The target was PCF11 from Saccharomyces cerevisiae: MDHDTEVIVKDFNSILEELTFNSRPIITTLTKLAEENISCAQYFVDAIESRIEKCMPKQKLYAFYALDSICKNVGSPYTIYFSRNLFNLYKRTYLLVDNTTRTKLINMFKLWLNPNDTGLPLFEGSALEKIEQFLIKASAAALE

The starting binder was an antibody Fv: VH: EVQLQQSGAELVKAGASVKLSCPASGLNFEDRSFHWVKQRPEQGLEWIGRIFPSDGNTKFDPKFQGKATITADTSSNTAYLQLSSLTSEDTAVYYCARIADMGFGYWGQGTTLTVSS VL: DIQMTQSSSSFSVSLGDRVTITCKATEDISNKLAWYQQKPGSAPRLLISGATSLQTGVPSRFSGSGSGKDYTLSITSLQTEDVATYYCQQANKVPLTFGGGTKLEIK

Here is the predicted structure of the unmutated complex.
Amino acid sequence: MDHDTEVIVKDFNSILEELTFNSRPIITTLTKLAEENISCAQYFVDAIESRIEKCMPKQKLYAFYALDSICKNVGSPYTIYFSRNLFNLYKRTYLLVDNTTRTKLINMFKLWLNPNDTGLPLFEGSALEKIEQFLIKASAAALE
Amino acid sequence: EVQLQQSGAELVKAGASVKLSCPASGLNFEDRSFHWVKQRPEQGLEWIGRIFPSDGNTKFDPKFQGKATITADTSSNTAYLQLSSLTSEDTAVYYCARIADMGFGYWGQGTTLTVSS
Amino acid sequence: DIQMTQSSSSFSVSLGDRVTITCKATEDISNKLAWYQQKPGSAPRLLISGATSLQTGVPSRFSGSGSGKDYTLSITSLQTEDVATYYCQQANKVPLTFGGGTKLEIK
């Protein structure tokens, strides 16, 4: 990693650590950095995935909002890179969070399937299929 | 293997209606949206609209509202396009397409509609 | 509605050329752009989705680039089988809209 990339990724991580609540300004800043620094895309994806894994359950949703914002507003290559681990990240988060947060994750998933009513999903289809099957099973188990 | 086997060519009089079919095989019919695309002779491609077969939800280009109806039959895994009040402007090839990943990865072979006076 | 403009309706090209086809949207489409190839008598074929993602089975001489409103399809070392019409399409908002097409013709 060269010096310029290291500085940019360090700034991104520093801002991401401040995302301890649903902050539109922080999410907007992260989204702009992601848009302006496509050459750093894999590092930003790694940072957000690490944040989702390591932060407190109450904060995981806010990191998902950053993921969502970047994928919706910047798109490729982020939608491709995030698709690789999206199912595992979503499933683990869903299992660790409360029912209010689960509802928000489900609503987010529904918008990923049909963004802006286009019928063209936000992410690669296999990741979304796995999430869908997981949610069907999780819903059936909750009714027992 | 995925196949979208569209119905055969149609010759129909102006003012009438026609219903074109797109039977699908080799895929889960209810997983993703189906789309219809129009191409007039020597012209570009126009998106007509799309349907989610699971709940029948549709969206259309405003230019085709009132002209086009899109339906799906989950028992036969078939998407349909109905065109009403046909004019010479409706003479075209009509494609059904289905999502693969983030684009129209699967296409039917097209159905030629000719509207005669 | 988002209008998609391809800068040229046709190109006269030679085998082995590098060909660049441009596509401009009337608003930012967040890289939600696809490229299709169509040969006479056949359905379109998806080449690229998400502005840059090459579809399985598409030769590596094809590539996509761009962001915001401005997008490009590039073909390096043009082959005879690449003679076709190429369409861009935005997938950001309904109605989904295609460019007018760019036809490649051999000199």
């Amino acid at each position: 990693m060269d010096h310029d990339t290291e500085v940019i990724v360090k700034d991104f991580n520093s801002i991401l650590e401040e995302l301890t609540f649903n902050s539109r300004p922080i999410i907007t800043t992260l989204t702009k950095l992601a848009e302006e620094n496509i050459s750093c895309a894999q590092y930003f994806v790694d940072a957000i995935e690490s944040r989702i894994e390591k932060c407190m359950p109450k904060q995981k949703l806010y990191a998902f909002y950053a993921l969502d914002s970047i994928c919706k507003n910047v798109g490729s290559p982020y939608t491709i890179y995030f698709s690789r681990n999206l199912f595992n990240l979503y499933k683990r988060t869903y299992l660790l969070v409360d029912n209010t947060t689960r509802t928000k994750l489900i609503n987010m998933f529904k918008l990923w399937l049909n963004p802006n009513d286009t019928g063209l999903p936000l992410f690669e289809g296999s990741a979304l299929e796995k999430i869908e099957q997981f949610l069907i099973k999780a819903s059936a188990a909750a009714l027992e | 293997e995925v196949q979208l086997q569209q119905s055969g060519a149609e010759l129909v009089k102006a003012g009438a209606s026609v219903k074109l079919s797109c039977p699908a095989s080799g895929l889960n019919f209810e997983d993703r949206s189906f789309h219809w695309v129009k191409q007039r002779p020597e012209q570009g491609l126009e998106w007509i609209g799309r349907i989610f077969p699971s709940d029948g939800n549709t969206k259309f280009d405003p230019k085709f509202q009132g002209k086009a109806t899109i339906t799906a039959d989950t028992s036969s895994n078939t998407a349909y396009l109905q065109l009403s009040s046909l004019t010479s402007e409706d003479t075209a090839v009509y494609y059904c397409a289905r999502i693969a990943d983030m684009g129209f990865g699967y296409w039917g072979q097209g159905t030629t509609l000719t509207v005669s006076s | 509605d988002i209008q998609m403009t391809q800068s040229s309706s046709s190109f006269s090209v030679s085998l082995g050329d590098r060909v660049t086809i441009t596509c401009k949207a009337t608003e930012d489409i967040s890289n939600k752009l696809a490229w299709y190839q169509q040969k006479p008598g056949s359905a379109p074929r998806l080449l690229i989705s998400g502005a840059t993602s090459l579809q399985t089975g598409v030769p590596s001489r094809f590539s996509g680039s761009g962001s915001g409103k401005d997008y490009t399809l590039s073909i390096t070392s043009l082959q005879t089988e690449d003679v076709a019409t190429y369409y861009c399409q935005q997938a950001n908002k309904v109605p989904l809209t295609f460019g007018g097409g760019t036809k490649l013709e051999i000199k």

The site centred on the target loop from N114 to E124, flanked by the K72 to S76 segment and the helix bearing E129. Antibody side chains from both chains surrounded target L120, while heavy-chain R50 and K59 formed salt bridges with target D117. Numbering is sequential along each chain, and antibody residues are identified as heavy-chain or light-chain. All structures and binding outcomes described here were computed predictions, not measurements. Each trial was built on and compared with the reference, the best design up to that point.

Trial 1 combined heavy-chain F52H with light-chain N92K. The phenylalanine had rested against target N114 and G119, and the asparagine backbone had hydrogen-bonded to target N116. Predicted binding was far weaker, and the starting design remained the reference. The variant could not be placed reliably on the target, so its contacts offered no explanation and neither mutation could be singled out.

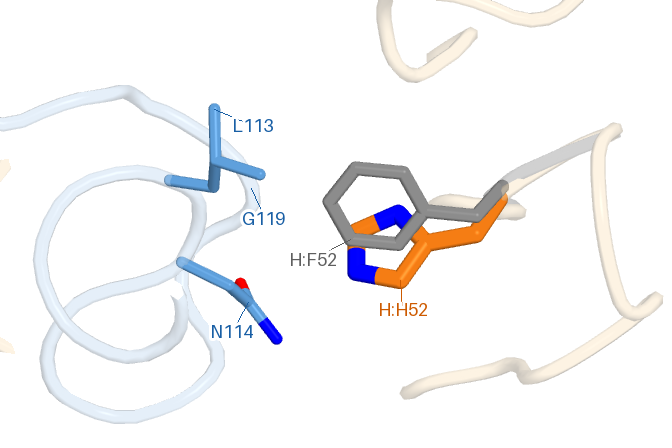
Heavy-chain F52H is overlaid on the earlier pose, with the old side chain gray, the new one orange and target L113, N114 and G119 blue. Dashes in these pictures mark polar contacts in a single prediction; only those that persist from model to model count as bonds in the text.

Trial 2 introduced light-chain G50V in CDR-L2, where the glycine backbone had hydrogen-bonded to target S76. The modelled interface improved, and this variant became the reference. Valine kept the hydrogen bond and added packing against target S76 and I80, probably by filling space that glycine, lacking a side chain, had left empty.

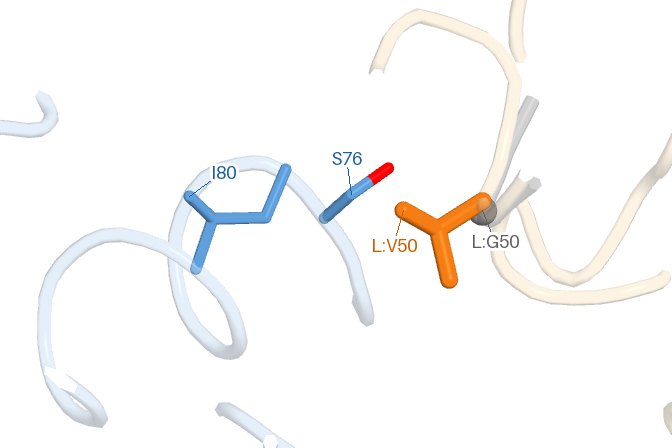
Light-chain G50V is shown with target S76 and I80.

Trial 3 paired heavy-chain F52L with light-chain S30D. The phenylalanine had contacted target N114 and G119, and the serine had hydrogen-bonded to the backbone of target N73. The pair underperformed in silico and was dropped. In a shifted pose, leucine retained only the N114 contact, and aspartate merely grazed target V74, G75 and S76. Aspartate normally cannot donate a hydrogen bond as serine does, which may have mattered, but the two mutations were not separated.

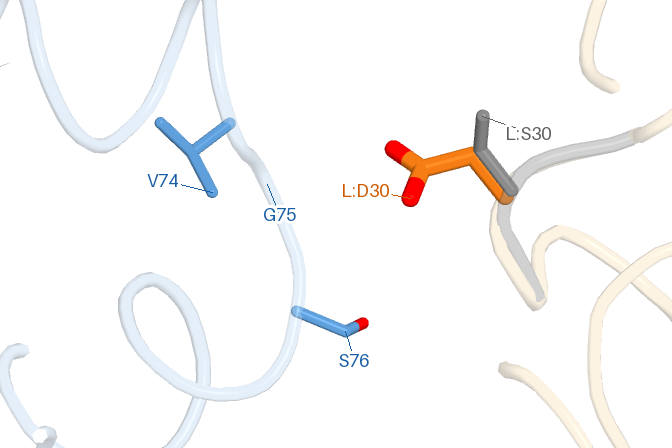
Light-chain S30D is shown near target V74, G75 and S76, with the old binder overlaid on the new pose.

Trial 4 tested light-chain A91L in CDR-L3, where alanine had packed against target L120. The predicted effect was strongly negative, and alanine was retained. Leucine still touched L120, but the pose shifted and heavy-chain S33 and F52 lost their packing on target G119, although other contacts formed. The larger side chain probably crowded an already snug fit.

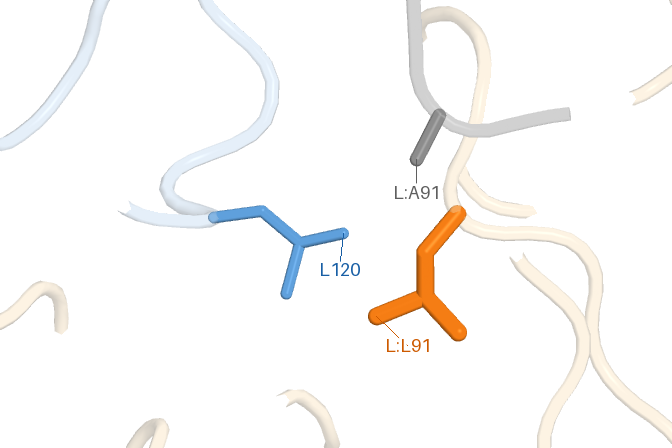
Light-chain A91L is shown with target L120.

Trial 5 made the heavy-chain mutation M102R in CDR-H3, where methionine had lain against target F123 and E124. The variant was inferior by the score and was set aside. Arginine kept those contacts, reached target L122, and hydrogen-bonded to target T79 and the backbone of P121 and L122. However, light-chain S30 and N31 lost their hydrogen bonds to the target backbone. Those losses, and perhaps the cost of partly burying a charge, appeared to outweigh the gains.

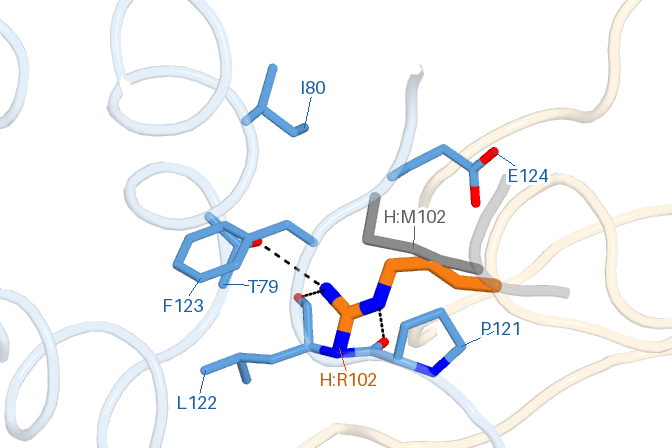
Heavy-chain M102R is shown with target T79, I80 and P121 to E124.

In trial 6, light-chain A91Q replaced the alanine beside target L120. Predicted binding was weaker, leaving the reference unchanged. Glutamine maintained the L120 contact, but heavy-chain I99 came away from target P121 and light-chain V94 from target D117. As with leucine, extra bulk seemed to disturb the neighbouring packing.

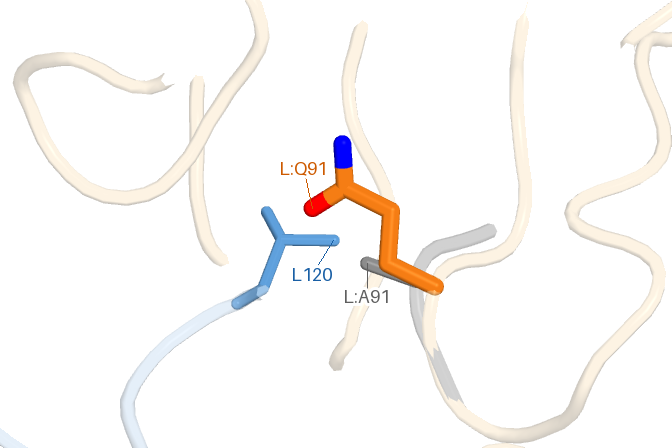
Light-chain A91Q is shown with target L120.

Trial 7 examined heavy-chain M102P, removing the methionine that had contacted target F123 and E124. The modelled interface deteriorated sharply, and the mutation was discarded. Proline only brushed target P121, and light-chain A91 lost contact with target L120. The short ring probably could not reach the surface that methionine had covered, and it may also have constrained the CDR-H3 backbone.

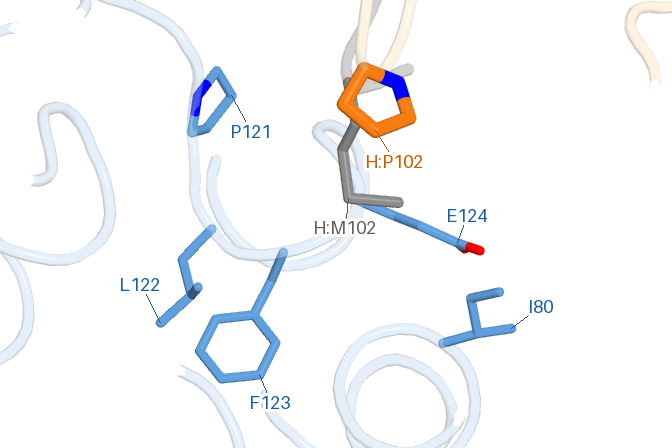
Heavy-chain M102P is shown with target I80 and P121 to E124.

Trial 8 combined heavy-chain F52A and G103S. The phenylalanine had covered target N114 and G119, whereas the glycine had scarcely reached target L120. The variant underperformed by a wide margin in silico and was not kept. Alanine made no stable target contact, serine remained marginal, and heavy-chain S33 and light-chain A91 lost packing on the target loop. Removal of the aromatic ring was a plausible cause, although lost glycine flexibility could also have contributed.

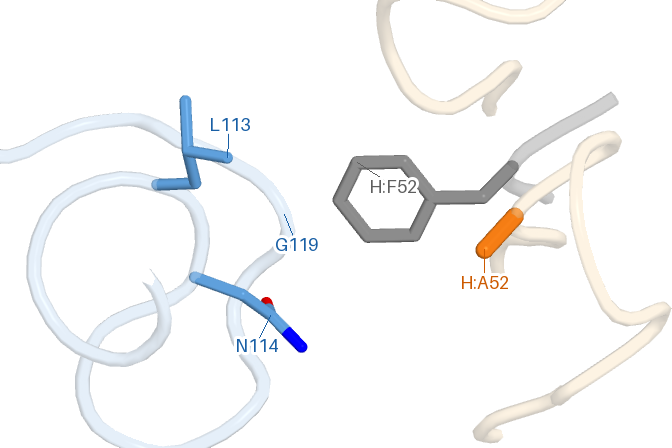
Heavy-chain F52A is shown with target L113, N114 and G119.

Trial 9 introduced light-chain A91S at the alanine touching target L120. Predicted binding was essentially unchanged, and the reference stood. Serine preserved the contact, and nothing changed elsewhere. This suggested that small size mattered more here than strictly nonpolar character.

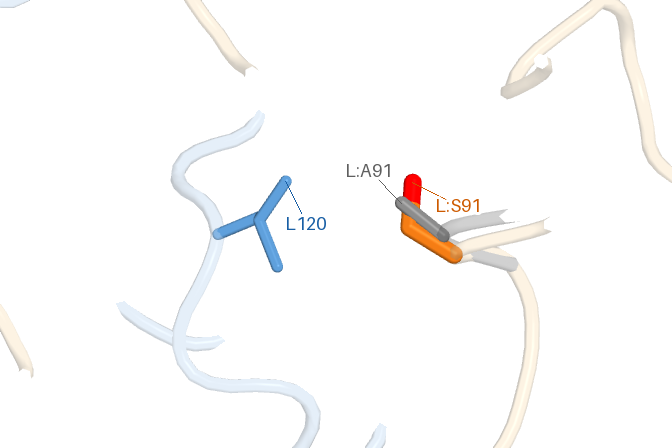
Light-chain A91S is shown with target L120.

Trial 10 tested light-chain S30W in CDR-L1, where serine had hydrogen-bonded to the backbone of target N73. The predicted effect was negative, so serine stayed. Tryptophan packed against N73 without that bond, and light-chain K32 lost its bond to the backbone of target K72. The new packing, together with a hydrogen bond gained between light-chain T52 and target S76, apparently did not compensate.

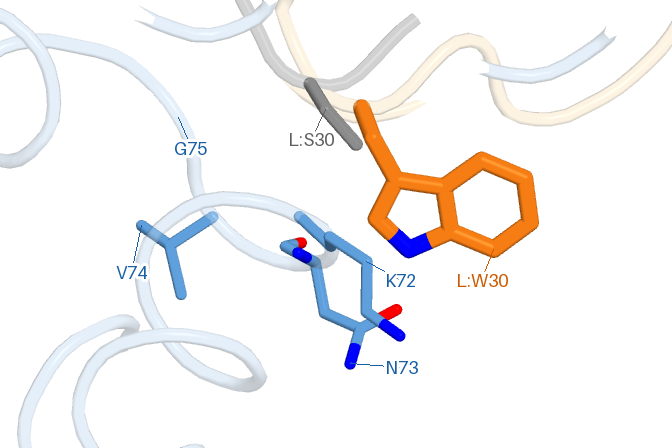
Light-chain S30W is shown with target K72 to G75.

Trial 11 paired light-chain D28Q and S30Y. The aspartate had sat near the like-charged target E35, and the serine had bonded to the backbone of target N73. The pair outperformed the reference in silico, and both mutations were carried forward. Glutamine made only glancing contact with E35, tyrosine packed against N73, and light-chain K32 again lost its bond to target K72. Relief of charge repulsion, a better fit for tyrosine than for tryptophan, or both could explain the gain, since neither mutation was tested alone.

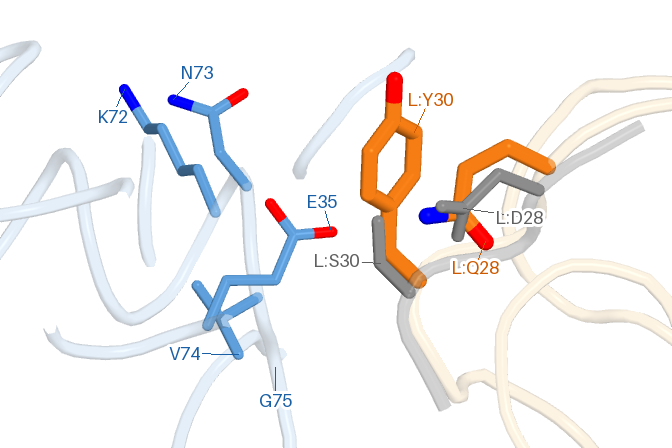
Light-chain D28Q and S30Y are shown with target E35 and K72 to G75.

Trial 12 applied heavy-chain F52L alone to the CDR-H2 residue lying on target N114 and G119. The variant was about level by the score and was not adopted. Leucine touched both residues only lightly, and heavy-chain R50 lost its salt bridge with target D117. The ring therefore seemed replaceable by leucine. This pointed toward light-chain S30D, or the combination, as the liability in trial 3, although the reference had since changed.

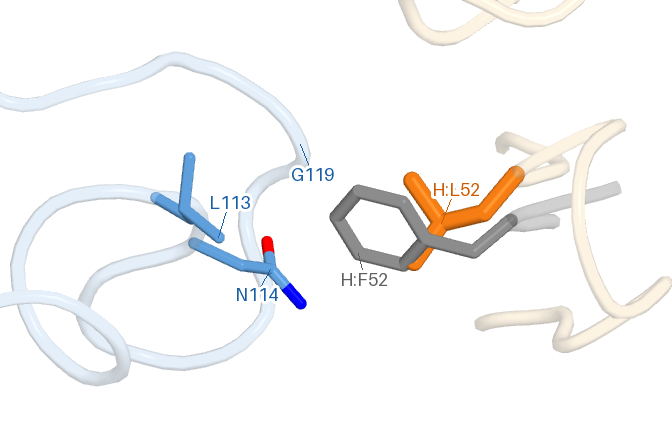
Heavy-chain F52L is shown with target L113, N114 and G119.

Trial 13 made the heavy-chain mutation R32N in CDR-H1. Arginine had packed against target G125, hydrogen-bonded to its backbone and formed a salt bridge with target E129. The predicted effect was neutral, and arginine was retained. Asparagine had no persistent target contact, implying that these interactions contributed little net benefit, perhaps because water competes well for such polar groups.

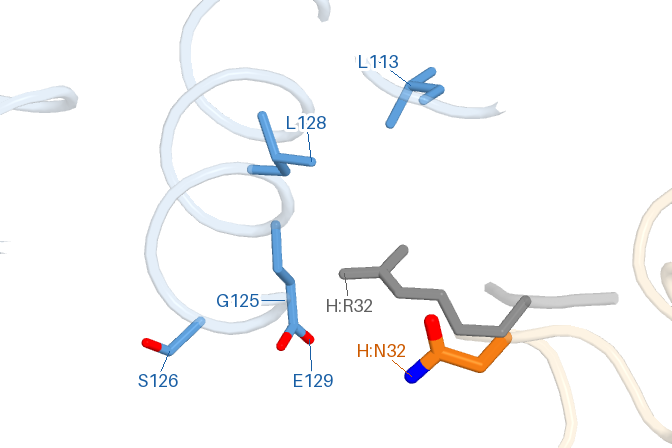
Heavy-chain R32N is shown with target L113, G125, S126, L128 and E129.

In trial 14, light-chain A91Y replaced the alanine packed against target L120. The modelled interface deteriorated, and the reference was kept. Tyrosine contacted L120, but light-chain N31 lost its bond to target S76, light-chain V50 its packing on target I80, and heavy-chain R32 its packing on target G125. Crowding was again the likely cause, although size alone did not explain why leucine had been more damaging on the earlier reference.

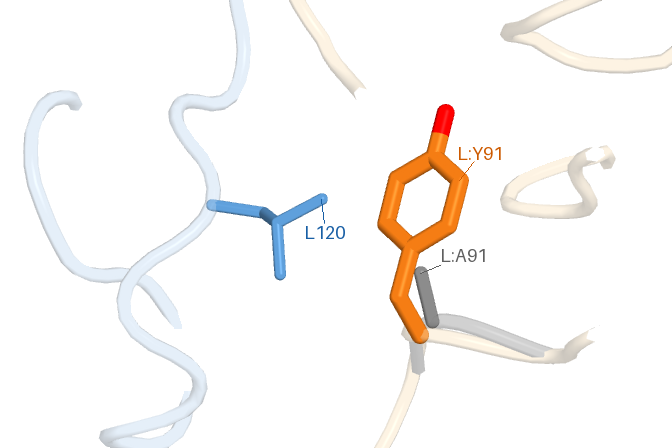
Light-chain A91Y is shown with target L120.

Trial 15 tested light-chain N92K alone, at the CDR-L3 residue whose backbone had bonded to target N116. Predicted binding was weaker, and asparagine stayed. The backbone bond survived and light-chain L96 gained packing on target L120, so the contacts did not explain the decline. The result suggested that this mutation had contributed to the outcome of trial 1.

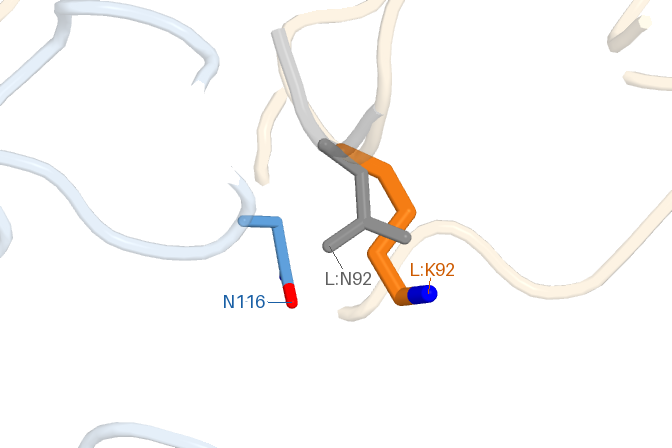
Light-chain N92K is shown with target N116.

Trial 16 introduced heavy-chain M102F, where methionine in the current reference had contacted target F123. The variant was superior by the score and became the reference. Phenylalanine spread across target L122, F123 and E124. Neighbouring heavy-chain D101 gained packing on target E124 and a hydrogen bond to the backbone of target G125, while heavy-chain R32 lost its own bond to G125. A broad, uncharged ring probably suited this surface better than flexible methionine, charged arginine or short proline.

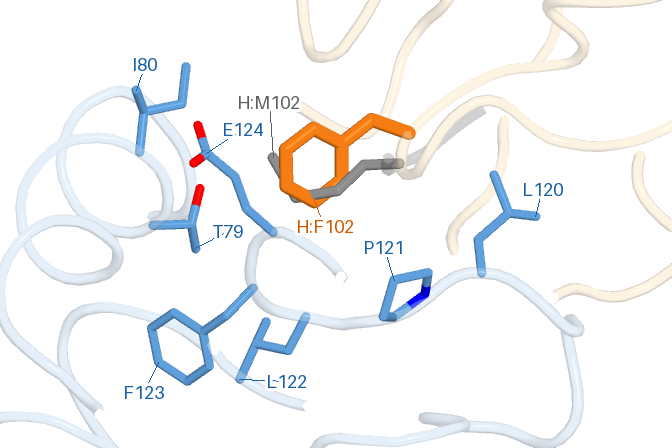
Heavy-chain M102F is shown with target T79, I80 and L120 to E124.

The best design overall carried heavy-chain M102F and light-chain D28Q, S30Y and G50V. Its predicted binding was far stronger than that of the starting design, and its interface was modelled with confidence.

Its sequence was: VH: EVQLQQSGAELVKAGASVKLSCPASGLNFEDRSFHWVKQRPEQGLEWIGRIFPSDGNTKFDPKFQGKATITADTSSNTAYLQLSSLTSEDTAVYYCARIADFGFGYWGQGTTLTVSS VL: DIQMTQSSSSFSVSLGDRVTITCKATEQIYNKLAWYQQKPGSAPRLLISVATSLQTGVPSRFSGSGSGKDYTLSITSLQTEDVATYYCQQANKVPLTFGGGTKLEIK

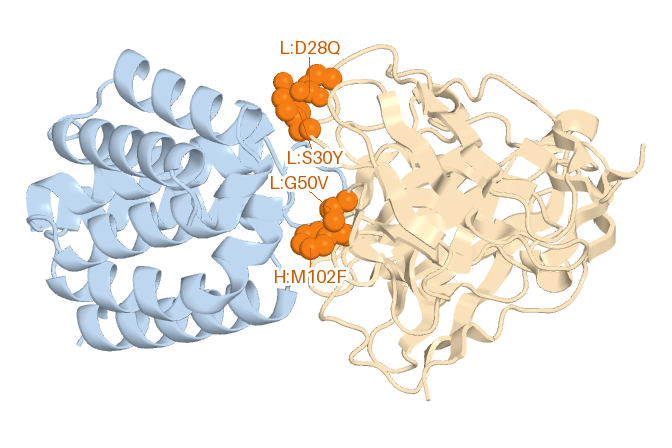
The whole final complex is shown with the target pale blue, the binder pale orange and the side chains that differ from the start as orange spheres.

The predictions favoured a binder that preserved a close fit around target L120 and added uncharged packing on either side. Heavy-chain I99 and light-chain A91 held L120, heavy-chain R50 and K59 paired with target D117, heavy-chain S33 and F52 covered target G119, and light-chain V94 and L96 met target T118. Around that core, the preferred side chains were an aromatic ring at heavy-chain 102 and a compact hydrophobic group at light-chain 50. Neutral glutamine at light-chain 28 and tyrosine at light-chain 30 were favoured as a pair. Light-chain 91 needed to stay small, as alanine or serine, whereas heavy-chain 52 tolerated leucine and heavy-chain 32 tolerated asparagine.

The predictions disfavoured bulk at light-chain 91, lysine at light-chain 92, tryptophan at light-chain 30, and arginine or proline at heavy-chain 102. Histidine or alanine at heavy-chain 52, serine at heavy-chain 103 and aspartate at light-chain 30 were suspect, but appeared only in double mutations. Added contacts did not by themselves ensure stronger predicted binding, particularly when they came at the expense of contacts elsewhere in the interface.